A nanobody against the enamine deaminase RidA

An arginine on a surface loop of the enamine deaminase RidA places a positive charge beside a helix of exposed phenylalanine, leucine and alanine side chains. This meeting of charged and nonpolar surface is the site addressed here by a nanobody, a single antibody domain with the binding loops CDR1, CDR2 and CDR3. All structures and binding effects described are predicted by a model, and none is an experimental finding.

Target sequence: MTRVMTLAAPRPGGHYEQAIVAGNTVFVSGQLGVLRGEDPTRPLRAQTLFALANMEAVLIASGCDRSRVVKTTVYVSDIADWDEVNAAYADFFGHHRPARSVVPAGLLHFGAKLEIEAIAVI

Starting nanobody: QVQLVESGGGLVQSGDSLRLSCTASGRTFGIQSMGWYRQAPGKRRELVADIIGGRWTSYADSVKGRFTISRDNTKDTVYLQMNSLKPEDTAVYYCNAKTVGDEPAYWGKGTQVTVSS

This is the structural model for those sequences.
Amino acid sequence: MTRVMTLAAPRPGGHYEQAIVAGNTVFVSGQLGVLRGEDPTRPLRAQTLFALANMEAVLIASGCDRSRVVKTTVYVSDIADWDEVNAAYADFFGHHRPARSVVPAGLLHFGAKLEIEAIAVI
Amino acid sequence: QVQLVESGGGLVQSGDSLRLSCTASGRTFGIQSMGWYRQAPGKRRELVADIIGGRWTSYADSVKGRFTISRDNTKDTVYLQMNSLKPEDTAVYYCNAKTVGDEPAYWGKGTQVTVSS
């Protein structure tokens, strides 16, 4: 079991790692659409791409990339945002289509509009 | 500590193009996004364009299809190509950078863009 830490992604703000590698499976901690002190009204597309870019920085440090993601869970503060999140998400993944759940979660940390966690295989 | 220096502002005619650049210097490791905001007289500062992870872009509706943001990751420089400029694009344009840390976003001093009819 390997703990993942990269300076290219947000440092953990609590009792968790950026990711854990167990065998050839990578478990990526949730990535928020904004960080502490950022304006939470930042457009949803920007928040979605920010979370996904940070997720990929962690994946790269784990030995893989977005093409190796097999499952995502997308927590949204408002389910009405589904279509816009989906569009930015699709731009990011391109032809790759991980298994996915989109879940209404209520208020997220820092007022973020979304948070994304992922499972990938090396 | 990051310093941002904008350049490329000026006076142009309606329909013209202009290219802004912004270079980050200092401790630039961990810059996760850079972007452009603008503030017209009597208005709030608004996001114009944002580039995340050096390649993923987001735009205000008012500039989509006319403005393009890009980044040279080897030089920590972002560009804003502004085409088909309109008088309502007149504003001070500010460069902005966000890191993955807990520190506040960094801002440049701004560059004036004036579009006459």

Residues are numbered sequentially along each chain, without an antibody numbering scheme. Every replacement is in the nanobody, and each mutant is made from and compared with the baseline, the best design up to that point.

Next to the baseline, here the starting design, the Phe29→Leu/Val100→Leu mutant is predicted to bind worse. Phe29 in CDR1 has no stable contact at this stage, while Val100 in CDR3 rests against the target's Ala9 and Pro10. A longer leucine may fit that loop less well, but the mutant cannot be placed reliably and neither replacement can be singled out.

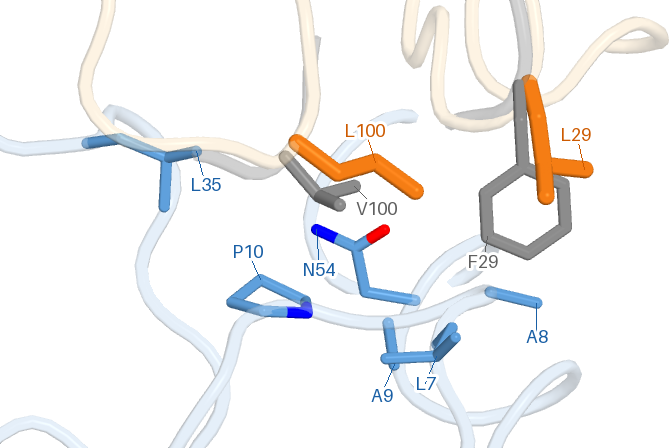
Phe29→Leu/Val100→Leu laid onto the earlier pose near target Leu7 to Pro10, with old side chains gray, new ones orange and target residues blue. Dashes in these pictures mark polar contacts in a single prediction; the description keeps to bonds found in a majority of the models.

Arg55→Asn/Ser58→Tyr sharply lowers predicted binding. In CDR2, Arg55 lies near the like charge of the target's Arg66, and Ser58 sits against the target's Arg45 and Ala46. Asparagine should remove a repulsion, so one suspicion is that tyrosine is too bulky for the helix face, although the mutant has no dependable pose to confirm it.

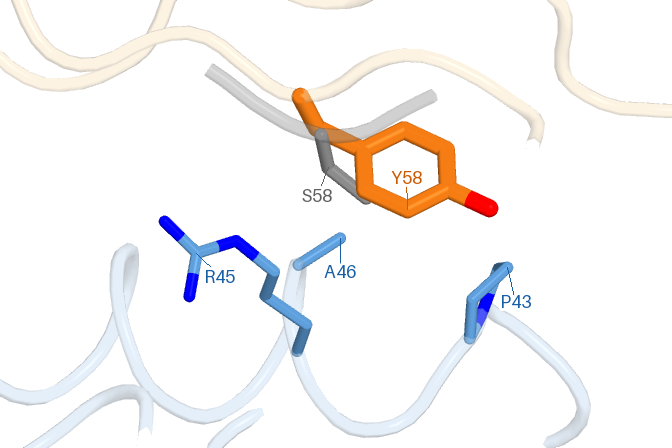
Ser58→Tyr with target Pro43, Arg45 and Ala46.

Introduce Asp50→Trp and the model gives a steep decline in binding. Asp50 in CDR2 forms a salt bridge with the target's loop arginine, Arg42. Tryptophan removes the complementary charge and adds a large ring, and either change could explain why no convincing binding mode emerges.

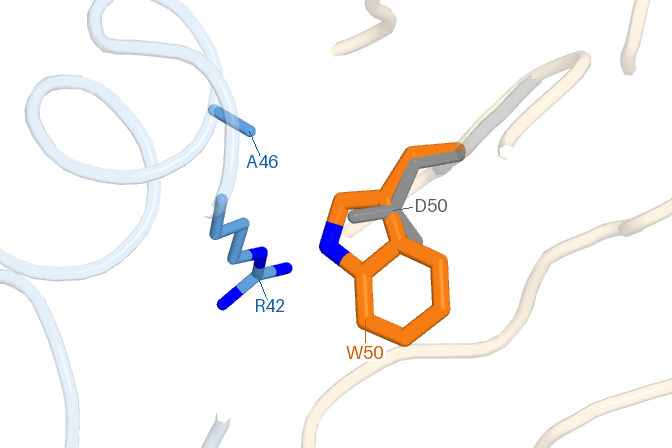
Asp50→Trp laid onto the earlier pose, with target Arg42 and Ala46.

The Gln32→Met mutant is expected to bind far worse. Gln32 in CDR1 lies against the target's Phe50 and hydrogen bonds to its Asn54 and the backbone of its Ala8, linking a helix to a loop. Methionine has similar reach but no amide, and the mutant's position becomes uncertain. This baseline apparently depends on those polar links.

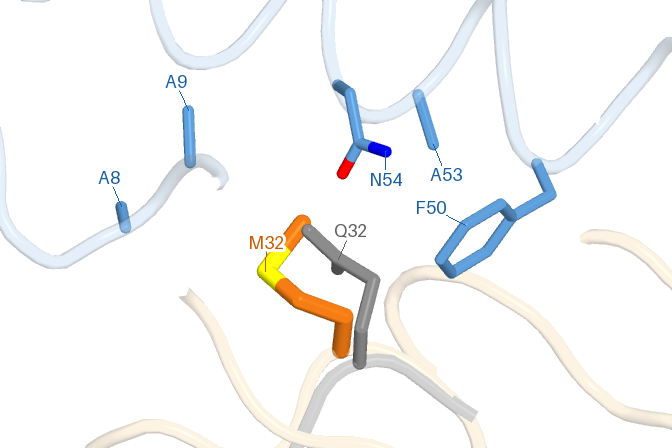
Gln32→Met with target Ala8, Phe50 and Asn54.

In the Ser33→His/Arg55→Glu mutant, predicted recognition is much poorer than in the baseline. Ser33 in CDR1 hydrogen bonds to the target's Arg42, and histidine needs considerably more room. Glutamate at 55 could in principle attract the target's Arg66, but the pair yields no trustworthy complex, and any benefit is hidden.

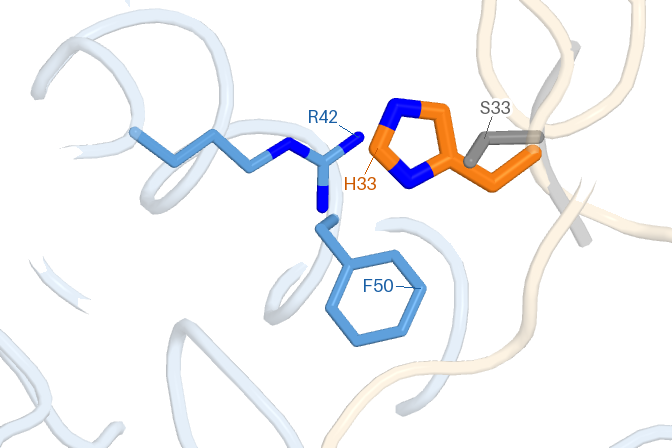
Ser33→His laid onto the earlier pose, with target Arg42 and Phe50.

Per the model, binding after Ser33→Ile moves far downward. This replacement stands alone, so position 33 itself is sensitive. The hydroxyl that meets the target's Arg42 gives way to a branched hydrocarbon, and the pose is no longer well defined. Crowding, a lost hydrogen bond or both may be responsible.

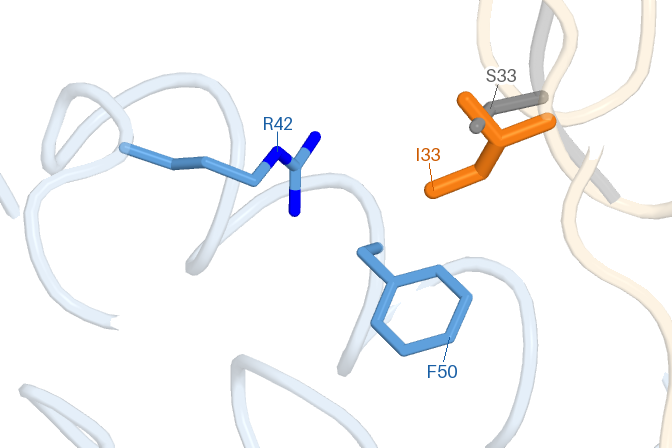
Ser33→Ile with target Arg42 and Phe50.

Compared with the baseline, Ser33→Phe/Ile52→Thr is predicted to bind far worse. Ile52 in CDR2 covers the target's Ala46, Leu49 and Phe50, a nonpolar patch to which the smaller, more polar threonine seems less suited. The mutant finds no secure placement and the two effects cannot be separated, but every larger residue tried at 33 has now accompanied a heavy loss.

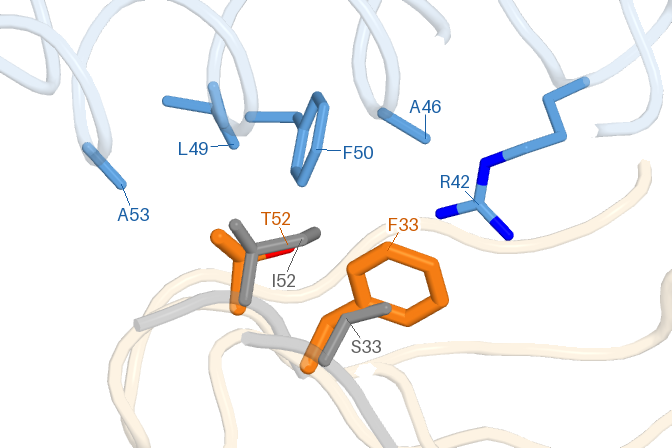
Ser33→Phe/Ile52→Thr with target Arg42, Ala46, Leu49 and Phe50.

Here Ser58→Val greatly raises predicted binding. Valine meets the same target residues as serine, Arg45 and Ala46, but offers methyl groups where there was a hydroxyl. A compact nonpolar side chain plausibly suits the alanine and the hydrocarbon stem of the arginine better. Elsewhere, the nanobody's Gln32 gains contact with target Ala53, and its Trp56 leaves target Arg66. This mutant becomes the baseline.

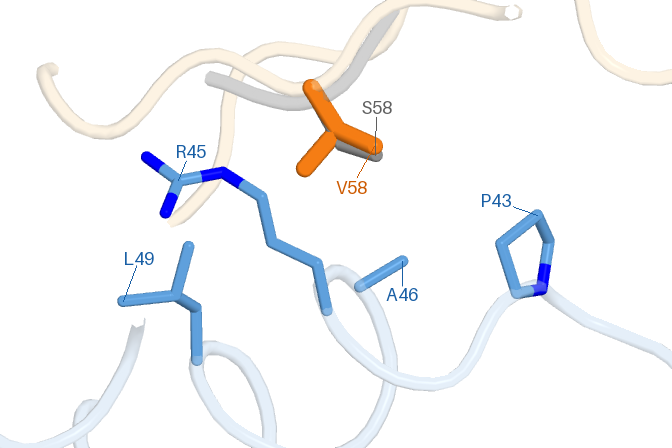
Ser58→Val with target Pro43, Arg45, Ala46 and Leu49.

With Asp50→Ser/Val100→Arg comes a large decline in modelled binding, and no reliable pose. Serine cannot preserve the salt bridge to the target's Arg42, and arginine puts a long, charged chain where valine lay against the target's Ala8, Ala9 and Pro10. Either could be costly, so Asp50 and Val100 both stay.

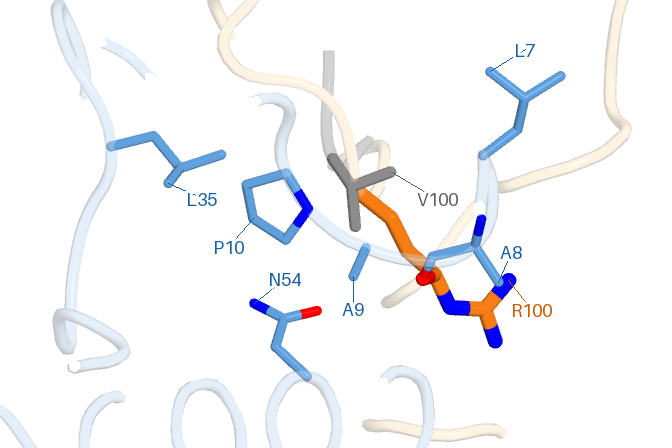
Val100→Arg with target Leu7 to Pro10, Leu35 and Asn54.

The Glu103→Ile mutant is expected to bind about as well as the baseline. Neither side chain at this CDR3 position holds a lasting contact with the target, which probably explains the indifference. The neighboring Pro104 comes to rest against the target's Glu38 without evident benefit, and the replacement is not kept.

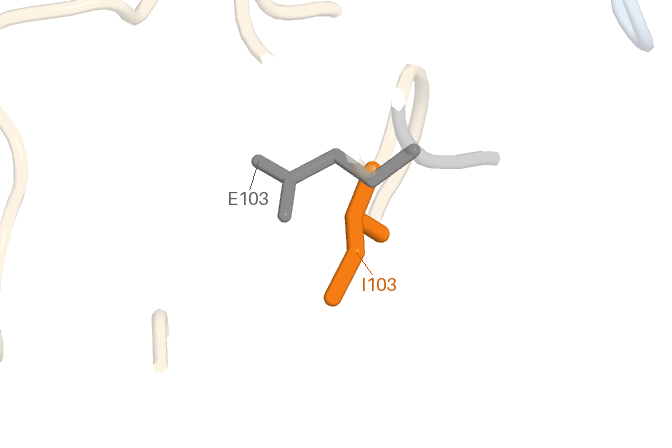
Glu103→Ile, with no target residue close enough to be drawn.

In the Lys98→Leu mutant, computed recognition improves over the baseline. Lys98 in CDR3 touches the target's Glu38 and Arg42, bringing its positive charge close to that of the arginine. Leucine keeps both contacts and also reaches the target's Phe50. Relief of repulsion and added nonpolar contact are both likely contributors, and Leu98 joins the baseline.

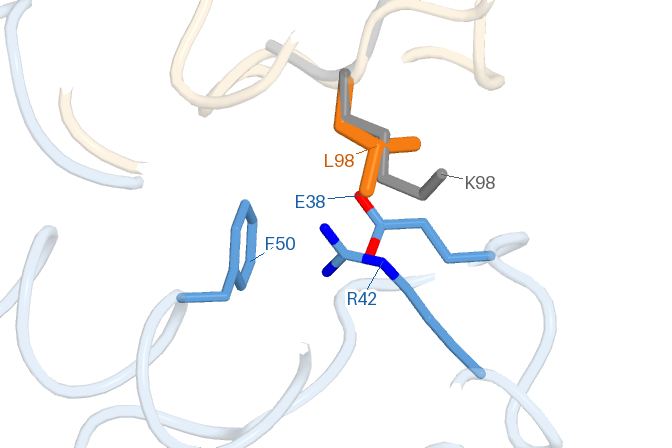
Lys98→Leu with target Glu38, Arg42 and Phe50.

After Phe29→Ser/Val58→Ala, predicted binding moves downward. In the present baseline Phe29 leans on the target's Leu7 and Ala8, and serine gives up that contact. Alanine at 58 still meets the target's Arg45 and Ala46. The lost aromatic contact is the more visible cause, though this pair alone cannot establish it.

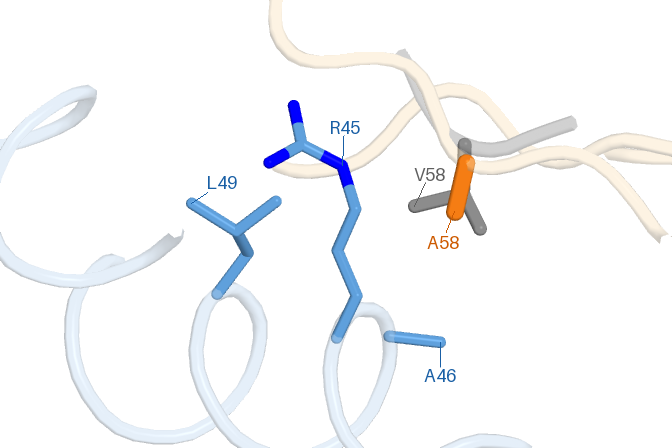
Val58→Ala with target Arg45, Ala46 and Leu49.

Next to the baseline, the Gly101→Ala/Pro104→Arg mutant is predicted to bind better. Gly101 only grazes the target's Leu35, and Pro104 has no persistent partner. The new residues also touch lightly, Ala101 at target Leu7 and Arg11, and Arg104 at target Leu35. The clearer gains are nearby, where Leu98 now meets target Leu35 and Val100 meets target Phe50. Exchanging a glycine and a proline alters backbone freedom, so CDR3 may be settling into a closer fit. Both replacements are carried forward.

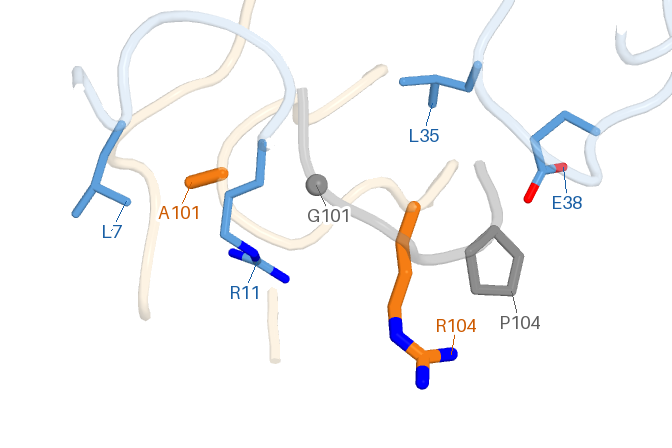
Gly101→Ala/Pro104→Arg with target Leu7, Arg11, Leu35 and Glu38.

Gln32→Met, made on this newer baseline, keeps predicted binding steady. Methionine lies against the target's Phe50, Ala53 and Asn54 but loses the hydrogen bond to Asn54. The bond from Ser33 to target Arg42 also goes, while Glu103 gains a salt bridge with target Arg11. The same replacement was very costly in the starting design, which suggests that an interface better supported elsewhere depends less on the glutamine. Gln32 is retained.

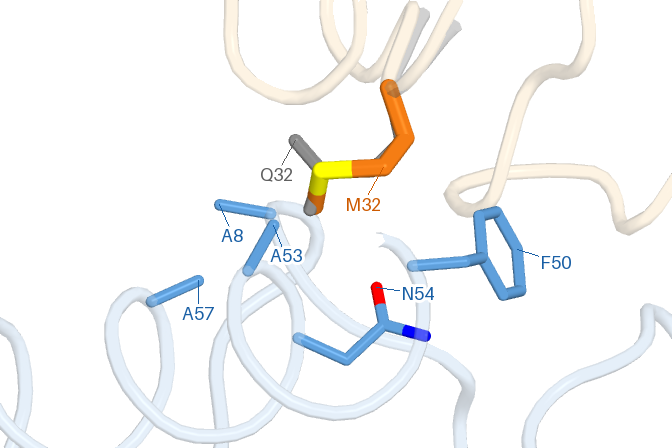
Gln32→Met with target Ala8, Phe50, Ala53 and Asn54.

Introduce Thr99→Ser/Glu103→Ile and the prediction is an improvement in binding. Position 99 just brushes the target's Leu35 with either side chain. At 103, marginal glutamate contacts give way to an isoleucine nestled among the target's Pro10, Arg11, Leu35 and Arg36, where rings and side-chain stems offer nonpolar surface. The backbone of Ala105 gains a hydrogen bond to target Glu38, while Trp56 loses a contact with target Arg66. Isoleucine made no difference earlier, so the intervening CDR3 changes, Ser99, or both may bring it within reach. The pair enters the baseline.

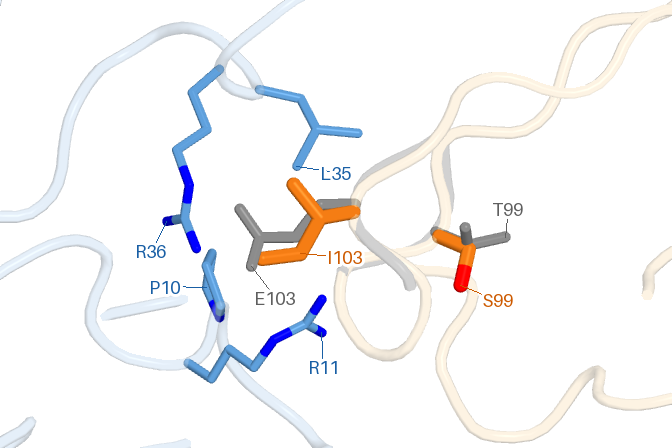
Thr99→Ser/Glu103→Ile with target Pro10, Arg11, Leu35 and Arg36.

The Arg27→His mutant is expected to bind about equally well. Arg27 in CDR1 makes only glancing contact with the target's Leu7, and histidine makes none that lasts. Little seems to be at stake at this edge of the interface, and the baseline is unchanged.

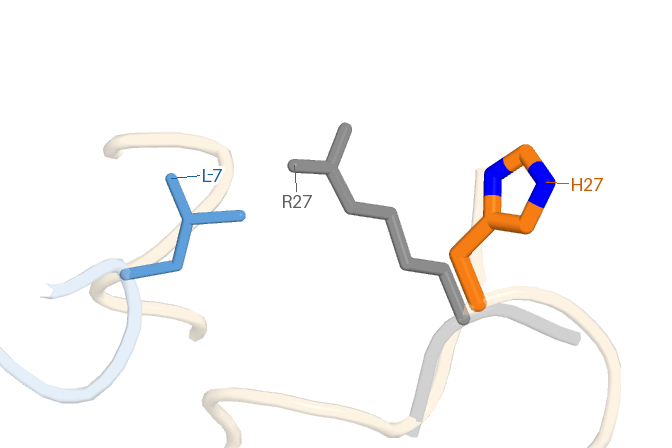
Arg27→His with target Leu7.

In the Val58→Ala mutant, modelled recognition is about equal to that of the baseline. Alanine preserves the contacts with the target's Arg45 and Ala46, while Ser33 gains one with target Phe50 and the framework residue Tyr37 hydrogen bonds to target Asp39. A small nonpolar group thus appears sufficient here. That points toward Phe29→Ser as the cause of the earlier paired loss, although the baseline has since changed. Val58 stays.

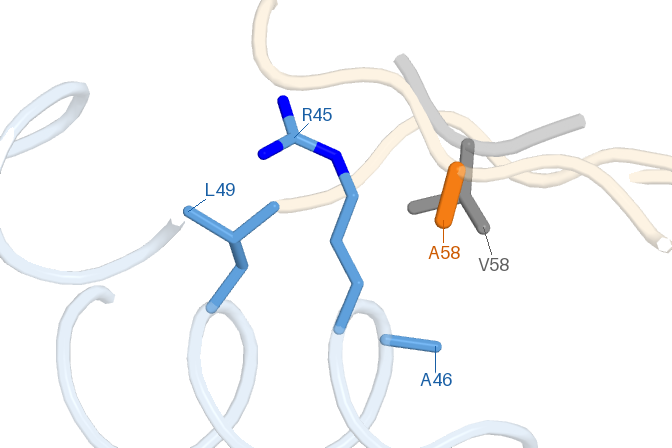
Val58→Ala with target Arg45, Ala46 and Leu49.

Per the model, Gly53→Leu moves binding downward. Gly53 in CDR2 scarcely reaches the target's Ala53, and leucine makes firm contact with it. However, Gln32 loses its hydrogen bond to the backbone of target Ala8, Ser33 loses its bond to target Arg42, and Ile52 parts from target Phe50. The added bulk seems to displace the neighboring residues, costing more than the new contact returns.

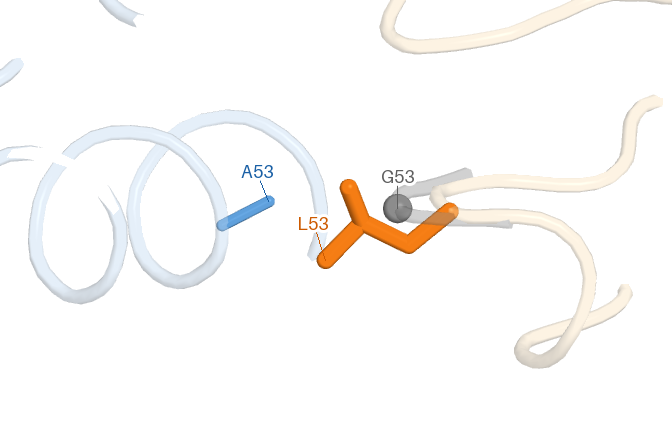
Gly53→Leu with target Ala53.

Set against the baseline, Ile103→Ser/Arg104→Tyr is predicted to bind worse. Serine only skims the target's Arg11, Leu35 and Arg36 and no longer reaches its Pro10. Tyrosine keeps a faint contact with target Leu35 but lacks the charge of Arg104, which lay near target Glu38. Ala105 loses both its hydrogen bond and its close fit to Glu38, although Leu98 picks up contact there. Losing the isoleucine's surface is a likely cause, but either replacement may contribute, and neither is adopted.

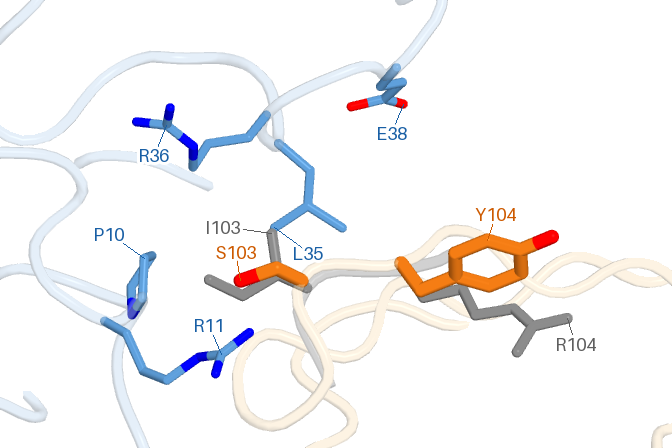
Ile103→Ser/Arg104→Tyr with target Pro10, Arg11, Leu35, Arg36 and Glu38.

The best design overall carries Ser58→Val/Lys98→Leu/Thr99→Ser/Gly101→Ala/Glu103→Ile/Pro104→Arg. It is predicted to bind far better than the starting nanobody, and its interface is modelled with confidence.

Final nanobody: QVQLVESGGGLVQSGDSLRLSCTASGRTFGIQSMGWYRQAPGKRRELVADIIGGRWTVYADSVKGRFTISRDNTKDTVYLQMNSLKPEDTAVYYCNALSVADIRAYWGKGTQVTVSS

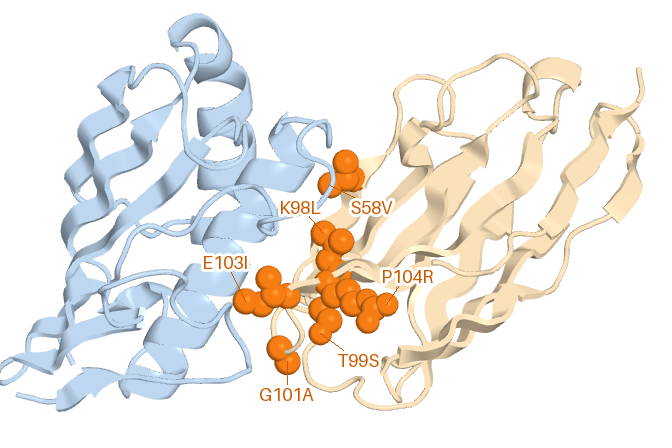
The whole final complex, with the target pale blue, the nanobody pale orange and side chains that differ from the start as orange spheres.

The predictions favor a binder that answers the target's Arg42 with the negative charge of Asp50, the small polar Ser33 and an uncharged, nonpolar Leu98. Along the target's helices they favor nonpolar cover: Ile52 over Ala46, Leu49 and Phe50, Trp56 against Leu49, Asp91 and Phe92, and a compact valine or alanine at 58 against Arg45 and Ala46. Gln32 ties the target's Ala8 to its Asn54, though methionine is tolerated in a more developed interface. On the target's loops, the favored design sets Phe29 and Ala101 against Leu7, Val100 along Ala8 to Pro10, and Ile103 among Pro10, Arg11, Leu35 and Arg36. Backbone hydrogen bonds from the nanobody's Thr57, Ala101 and Ala105 reach target Arg45, Arg11 and Glu38, respectively.

The predictions disfavor bulk at nanobody positions 33 and 53, loss of the acid at 50 and a lysine at 98 beside the target's Arg42. With less certainty, because these replacements came in pairs, they also argue against a large ring at 58, a longer side chain at 100, and small polar residues at 29, 52 and 103.